# Reading a minibinder's interface with a transcriptional repressor

The starting design is a 78-residue minibinder that lays its second and third helices against a largely helical patch of a transcriptional repressor from Colwelliaceae. All structures and binding changes here are computed predictions, not observations.

Target sequence: MNNWQTHIEQAEQSCRQSGERLTTKRKQVLAILLKADKAISAYELIELYSEQHQRTLAPMSAYRILDFLESVHLAHRLNTANKYVACAYIGCEHSHELPQFIVCQECQRVDELSACSSNLMALTDEIKQTGYQLSSPQIELTGVCQACLKLKQEQVTTTIEHRTQQQA

Starting binder: NKKKKKKEVYKEILKKMEELFEEFKKDGPSSKEWKDEFYRAMFKIVNNYEKNGGDSFFDDSFYADIDKKVLELLKELQ

This is the structural model for those sequences.
């Protein structure tokens, strides 16, 4: 099938290499995260699971599965929203010490920034030079995506047109 | 022994859950965000005991018992 199914196969292989098992429930949860266009909460995950599999996922089971997926680097929890995203690098041996995310403030789209390792090294070196030991597990940024910027420009244009017509 | 430790750990977890539940009651259940915070807080309690202790009795059955208790607490608010 498509991209997310390939990622599930790669995740299963990655788990076996580390001595872990990607059970059926763990695969099902990861698939929900992979298919999501935005970060989702554990509560949203439980609702989606019930809809897709016609079975209830108990809350503690959901959190336990999400904790497992984080521990094997298949998912990330965004601290600013307490929501989860699938790792964009499933199936690649990445030794990225500091994953980087950007979240759209308008539509909540989440993108994981790829390894721009030279920029990341410069940032971590500057943090050390400033006298800090970085304790954050990841970098989380906020912004406005290009699609939302277009919508904002359309709203401004429409407002200006209404004001001009009224004044004339 | 293992059975005695399991009982003691379960009692400690329930006590912490009930104490934390009293804090959550003050805000009242109103939203999906409240429920997410509640479930996550309850999970953190159990997860702390599992990771710090490393005992094998933290299995699906143990978590099912915890889930039953969490649902009982939520019913008290309805």
């Amino acid at each position: 099938m498509n991209n997310w199914q390939t990622h599930i196969e790669q995740a299963e292989q990655s788990c076996r290499q580390s001595g872990e098992r990607l059970t059926t429930k763990r695969k099902q949860v990861l698939a929900i995260l992979l298919k999501a266009d935005k970060a989702i909460s554990a509560y949203e995950l439980i609702e989606l699971y019930s809809e897709q599999h016609q079975r209830t996922l108990a809350p503690m089971s959901a959190y336990r599965i999400l904790d497992f997926l984080e521990s094997v680097h298949l998912a990330h929890r965004l601290n600013t929203a307490n929501k989860y995203v699938a790792c964009a690098y499933i199936g690649c041996e990445h030794s990225h010490e500091l994953p980087q995310f950007i979240v759209c403030q308008e539509c909540q789209r989440v993108d994981e920034l790829s390894a721009c390792s030279s920029n990341l090294m410069a940032l971590t070196d500057e943090i050390k030079q400033t006298g800090y030991q970085l304790s954050s597990p990841q970098i989380e940024l906020t912004g406005v995506c290009q699609a939302c910027l277009k919508l904002k420009q359309e709203q401004v244009t429409t407002t200006i047109e209404h004001r001009t017509q009224q004044q004339a | 022994n293992k059975k005695k430790k399991k009982k003691e750990v379960y009692k400690e977890i329930l006590k912490k859950m009930e104490e934390l539940f009293e804090e959550f009651k003050k805000d009242g259940p109103s939203s999906k965000e409240w429920k997410d915070e509640f479930y996550r807080a309850m999970f953190k309690i159990v997860n702390n005991y599992e990771k710090n202790g490393g005992d094998s009795f933290f299995d699906d059955s143990f978590y099912a018992d915890i889930d039953k208790k969490v649902l009982e607490l939520l019913k008290e608010l309805q």

The binder's second helix runs across the target's Y43, P59, M60 and Y63, with binder F43 resting against target M60, Y63, R64 and D67. The third helix meets target M60 and R64. Each trial alters the baseline, the best design so far, and substitutions always use binder positions.

## Trial 1

Problem: Do E to Q at position 50 and D to M at position 67 make a better or a worse binder?

Solution: A far worse one, by prediction. Binder E50 forms a salt bridge with target R64, while binder D67 hydrogen-bonds to the backbone of target M60. Both carboxylates disappear, and the variant cannot be placed reliably. Either loss could be responsible.

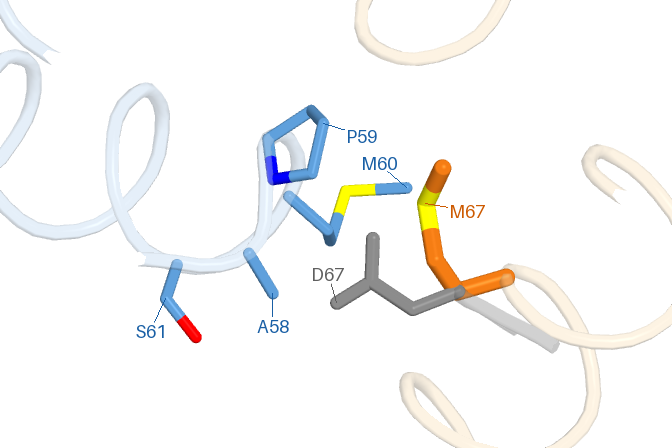
D to M at position 67 near target A58, P59, M60 and S61, with the old side chain gray, the new one orange and the target blue. Here and below, any dashes link polar atoms that lie close in one sampled model; the text counts only contacts that most of the models share.

## Trial 2

Problem: Suppose Y to K at position 39 is introduced. What happens to binding?

Solution: It is expected to weaken greatly. Binder Y39 lies against target P59 and Y63, and with lysine no convincing complex emerges. A flexible, positive side chain probably suits these rings poorly.

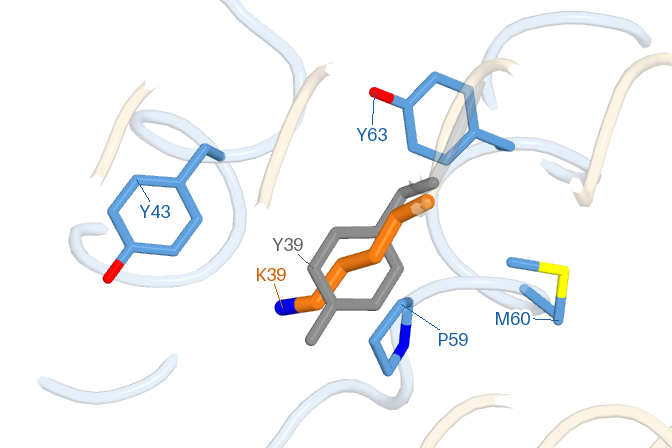
Y to K at position 39, overlaid on the baseline pose, with target Y43, P59, M60 and Y63.

## Trial 3

Problem: Do D to E at position 36 and K to L at position 51 improve binding?

Solution: No, predicted binding falls. Binder E36 still touches target S41 and Y43 but lacks the aspartate's hydrogen bonds to the Y43 backbone and to Y63. Leucine cannot keep the salt bridge to target D67, and binder I66 leaves target M60. The substitutions' separate effects are unresolved.

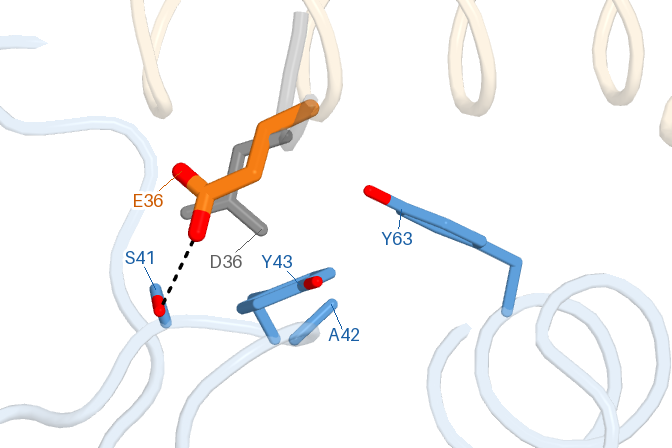
D to E at position 36, with target S41, A42, Y43 and Y63.

## Trial 4

Problem: Is F to L at position 58 likely to gain or lose affinity?

Solution: It is predicted to lose affinity. The backbone of binder F58, in a loop, hydrogen-bonds to target R64, which L58 only grazes. The phenyl ring may help shape the loop.

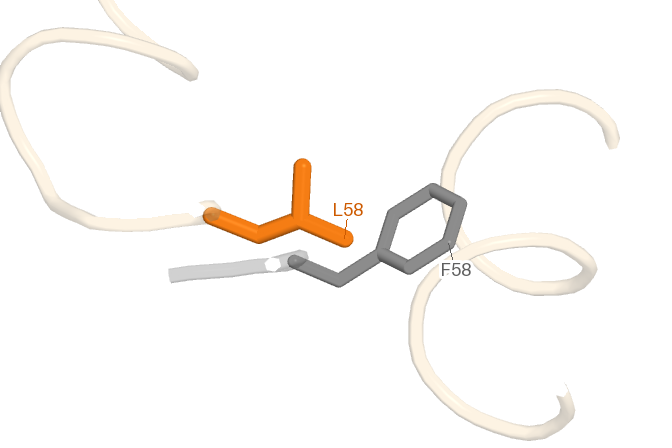
F to L at position 58, with no target residue near enough to show.

## Trial 5

Problem: How does a variant with D to I at position 36 and N to H at position 47 rank against the baseline?

Solution: Far below it in predicted binding, with no dependable pose. Isoleucine cannot reproduce binder D36's side-chain hydrogen bonds around target S41 and Y43. Binder N47 only brushes target D67, but histidine could still contribute to the drop.

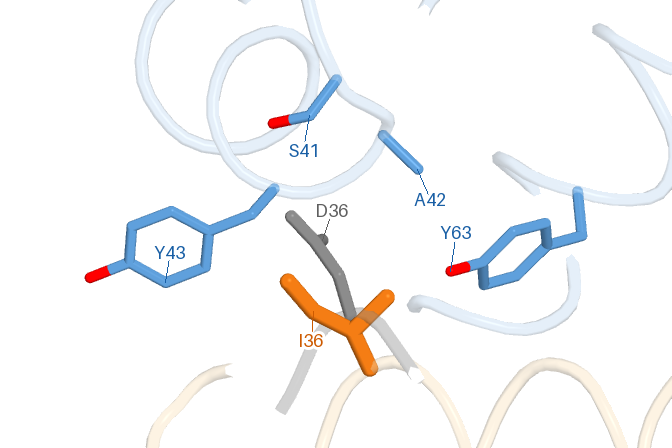
D to I at position 36, with target S41, A42, Y43 and Y63.

## Trial 6

Problem: Are K to Y at position 32 and R to I at position 40 favourable or unfavourable?

Solution: Strongly unfavourable, as modelled. Binder K32 touches target Y43 and pairs with target E47, while binder R40 leans on target Y63 and N82, close to the like-charged R77. The variant's placement is uncertain, so the lost charge pair and altered packing both remain suspects.

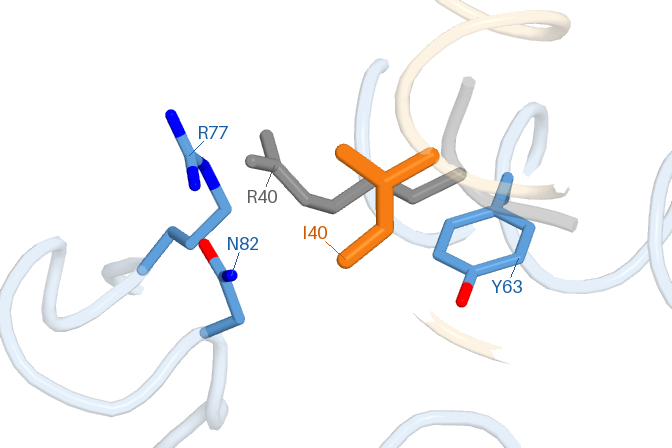
R to I at position 40, with target Y63, R77 and N82.

## Trial 7

Problem: Do Y to F at position 63 and D to T at position 67 yield a better or a worse binder?

Solution: The prediction is a much worse binder, without a trustworthy pose. Phenylalanine keeps the ring that meets target M60 and R64 but drops its hydroxyl. Threonine removes the carboxylate beside the target M60 backbone, as in trial 1, which suggests that binder D67 matters without isolating it.

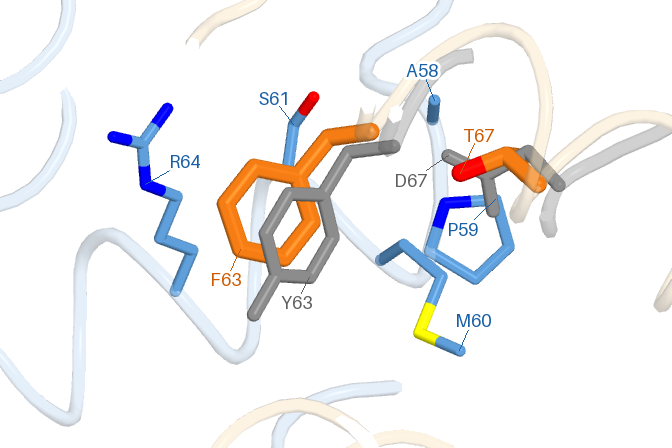
D to T at position 67 and Y to F at position 63, with target A58, P59, M60, S61 and R64.

## Trial 8

Problem: Suppose we introduce M to K at position 42 and E to M at position 50. What follows?

Solution: Predicted binding weakens sharply, and no clear docking arrangement remains. Lysine puts a charge where binder M42 skims the hydrophobic target M60, and methionine cannot form E50's salt bridge to target R64. Either could hurt.

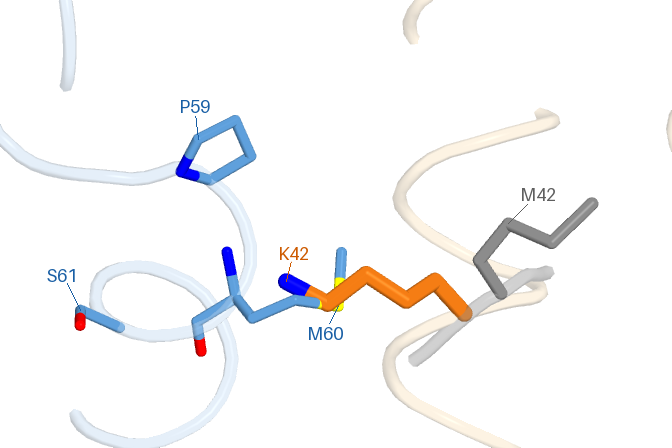
M to K at position 42, overlaid on the baseline pose, with target P59, M60 and S61.

## Trial 9

Problem: Do N to T at position 47 and D to N at position 59 strengthen binding?

Solution: No, predicted binding stays about the same, and the baseline stands. Binder T47 gives up a faint touch on target D67, and position 59 still grazes target R64. The binder's E50 and K51 salt bridges and F58 hydrogen bond also vanish, so those links may be individually dispensable.

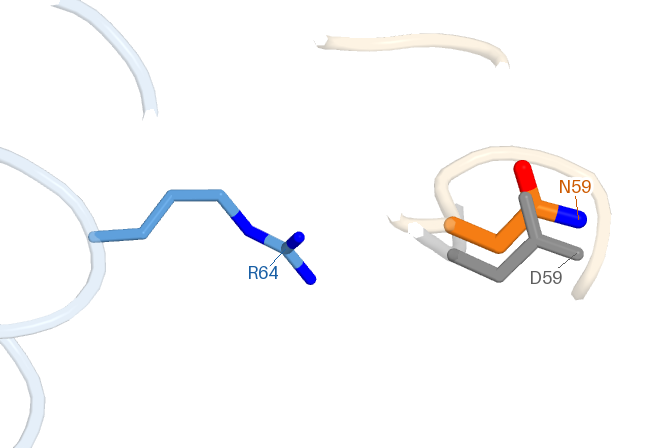
D to N at position 59, with target R64.

## Trial 10

Problem: Should F to W at position 58 gain or lose affinity?

Solution: A loss is expected. Binder W58 makes no lasting target contact. Binder V46 gains target M60, but D36's packing on target Y43 and the K51 and D60 salt bridges go. With both smaller and larger replacements faring worse, phenylalanine may fit this loop particularly well.

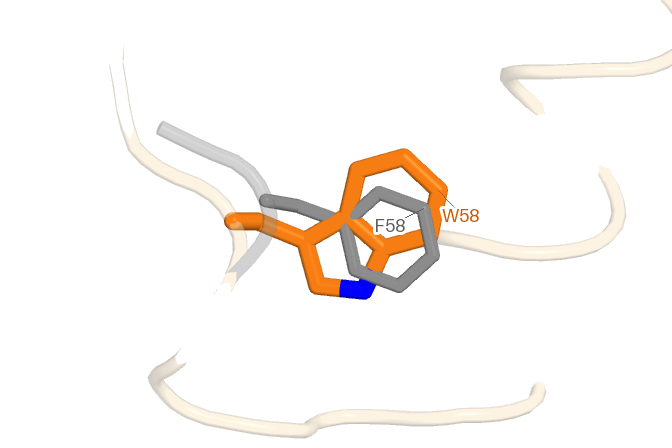
F to W at position 58, with the old binder overlaid on the new pose and no target residue near enough to show.

## Trial 11

Problem: Where does a variant with Y to D at position 39 and R to Y at position 40 rank?

Solution: Above the baseline in predicted binding, so both substitutions carry forward. Binder Y40 packs against target Y63 and R77, plausibly replacing charge repulsion with a ring that suits arginine. Binder D39 only skims target P59, M60 and Y63. The contacts point toward position 40, but the gain belongs to the pair.

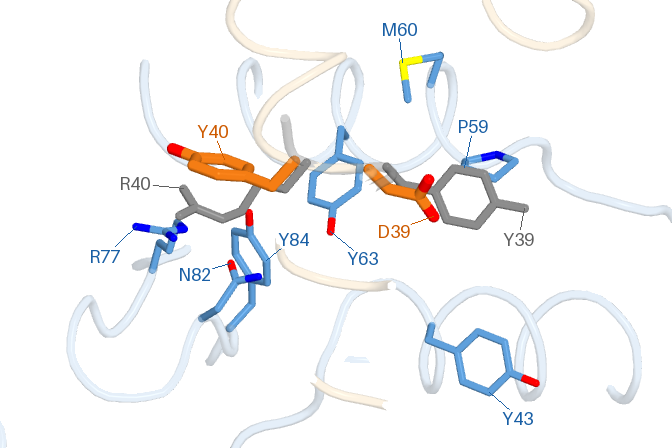
R to Y at position 40 and Y to D at position 39, with target Y43, P59, M60, Y63, R77, N82 and Y84.

## Trial 12

Problem: Are E to A at position 50 and Y to D at position 63 favourable or unfavourable?

Solution: They are computed to be very unfavourable, leaving the pose in doubt. Target R64 loses both its salt-bridge partner, binder E50, and the ring of binder Y63. The new aspartate apparently cannot compensate.

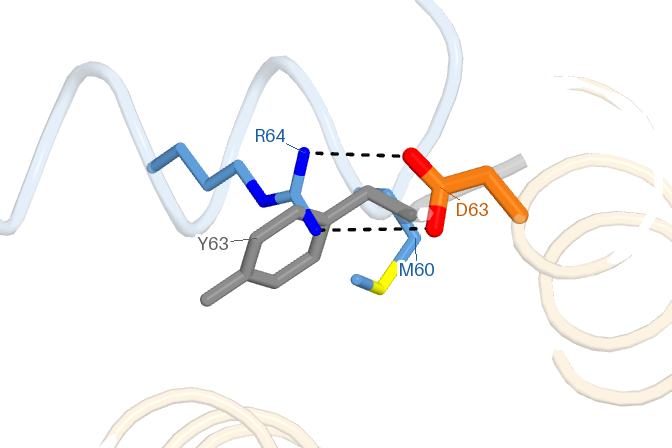
Y to D at position 63, with target M60 and R64.

## Trial 13

Problem: Does N to E at position 47 make the binder better or worse?

Solution: Far worse, the prediction says. Where asparagine hardly meets target D67, glutamate brings a like charge close. Repulsion probably outweighs binder D39's added packing on target Y63, which fits the tolerance of neutral threonine in trial 9.

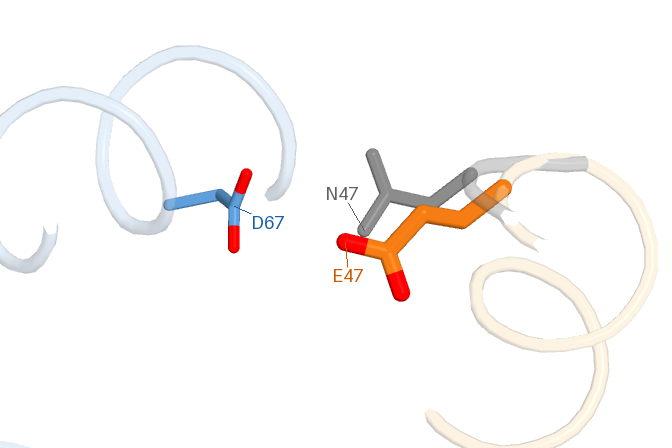
N to E at position 47, with target D67.

## Trial 14

Problem: Suppose D to E at position 36 is introduced alone. What happens?

Solution: Binding is predicted to improve, and this becomes the baseline. Binder D36 now has only a backbone hydrogen bond to target Y63. E36 keeps it, hydrogen-bonds to target S41 and packs against target Y43, presumably through its longer reach. Trial 3 differs in both its accompanying substitution and its baseline, so we cannot simply blame the leucine there.

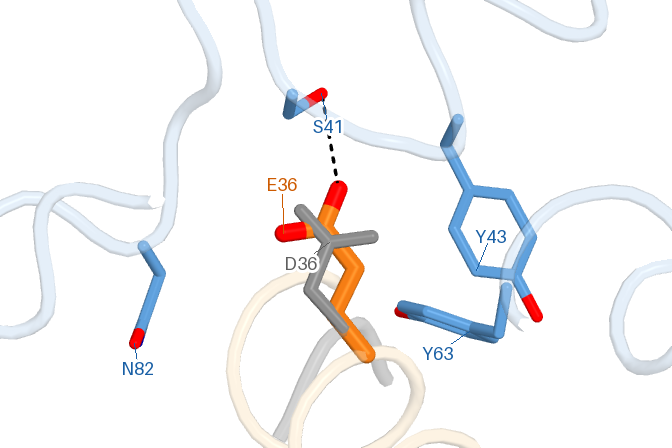
D to E at position 36, with target S41, Y43, Y63 and N82.

## Trial 15

Problem: Does I to V at position 66 help binding?

Solution: No, modelled binding barely changes, and isoleucine stays. Both side chains rest on target M60, so the extra carbon seems unimportant.

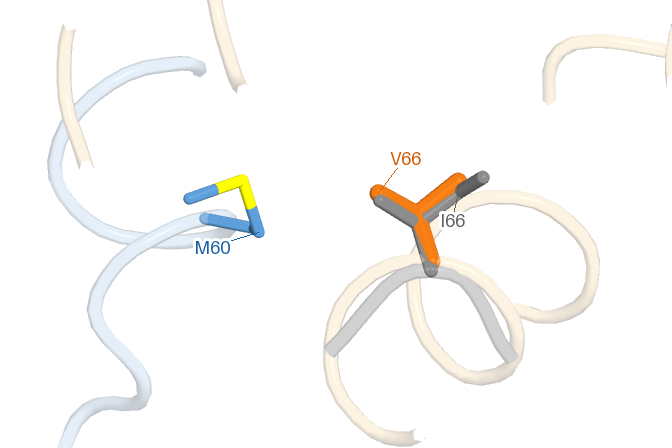
I to V at position 66, with target M60.

## Trial 16

Problem: Are D to H at position 39 and Y to W at position 63 likely to gain or lose affinity?

Solution: A gain is predicted, and both are kept. Binder H39 preserves the aspartate's current hydrogen bond and packing with target Y43, while adding target P59 and Y63. Binder W63 covers target M60 as well as R64, and binder K35 regains target Y43. Broader packing seems to outweigh the loss of the binder's E50 and F58 links to target R64, though neither ring earns sole credit.

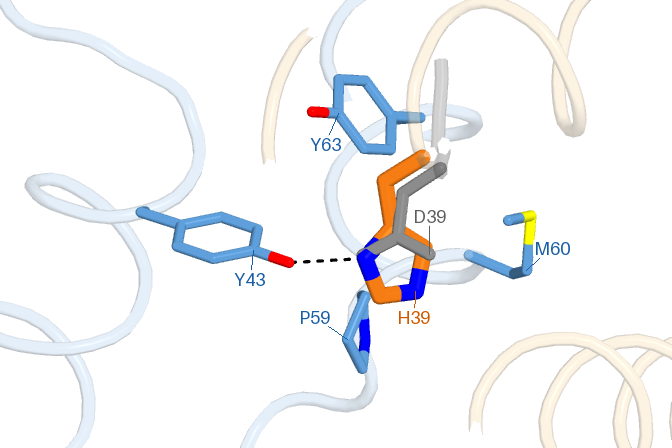
D to H at position 39, with target Y43, P59, M60 and Y63.

## Trial 17

Problem: How do H to R at position 39 and W to Y at position 63 rank against the baseline?

Solution: Below it in predicted binding. Binder R39 keeps target Y63 but loses Y43 and P59. Binder Y63 still meets target M60 and R64, and the E50 salt bridge returns. The result echoes lysine at position 39, although the smaller ring at 63 may contribute.

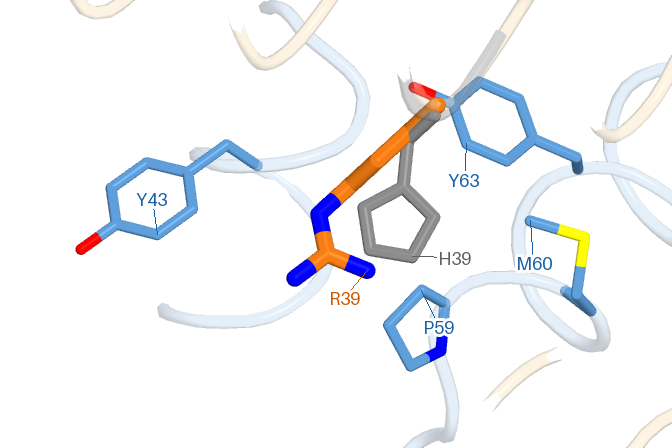
H to R at position 39, with target Y43, P59, M60 and Y63.

## What this target wants

The best design comes from trial 16 and carries E36, H39, Y40 and W63. Its modelled interface is confident, and it is predicted to bind far better than the start.

Final binder: NKKKKKKEVYKEILKKMEELFEEFKKDGPSSKEWKEEFHYAMFKIVNNYEKNGGDSFFDDSFWADIDKKVLELLKELQ

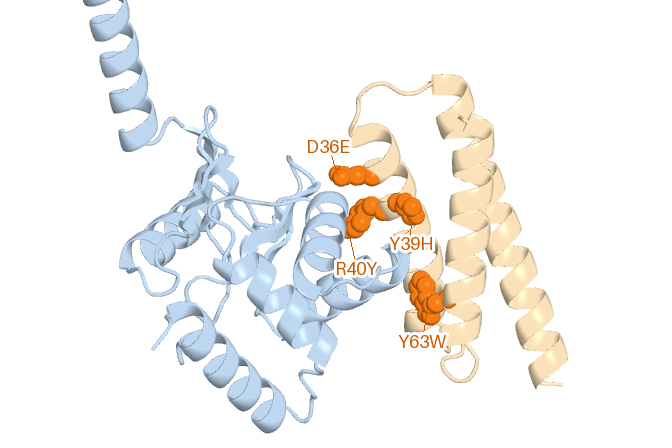
The final complex, with the target pale blue, the binder pale orange and the changed side chains as orange spheres.

The predictions favor ring-rich packing with well-placed polar groups. On the binder's second helix, that means E36 reaching target S41, H39 spanning target Y43, P59 and Y63, and Y40 against target Y63 and R77. Binder F43 remains central, though untested, with K35 on target Y43 and K51 pairing with target D67.

On the third helix, they favor W63 over target M60 and R64, isoleucine or valine at 66, and aspartates at 60 and 67 to meet target R64 and the M60 backbone. The preceding loop fares best with F58.

They disfavor a negative charge at binder position 47 and a long positive side chain at 39. On the weaker evidence of paired substitutions, they also argue against isoleucine at 36 or 40, losing the ring at 63, and removing the acids at 50 or 67.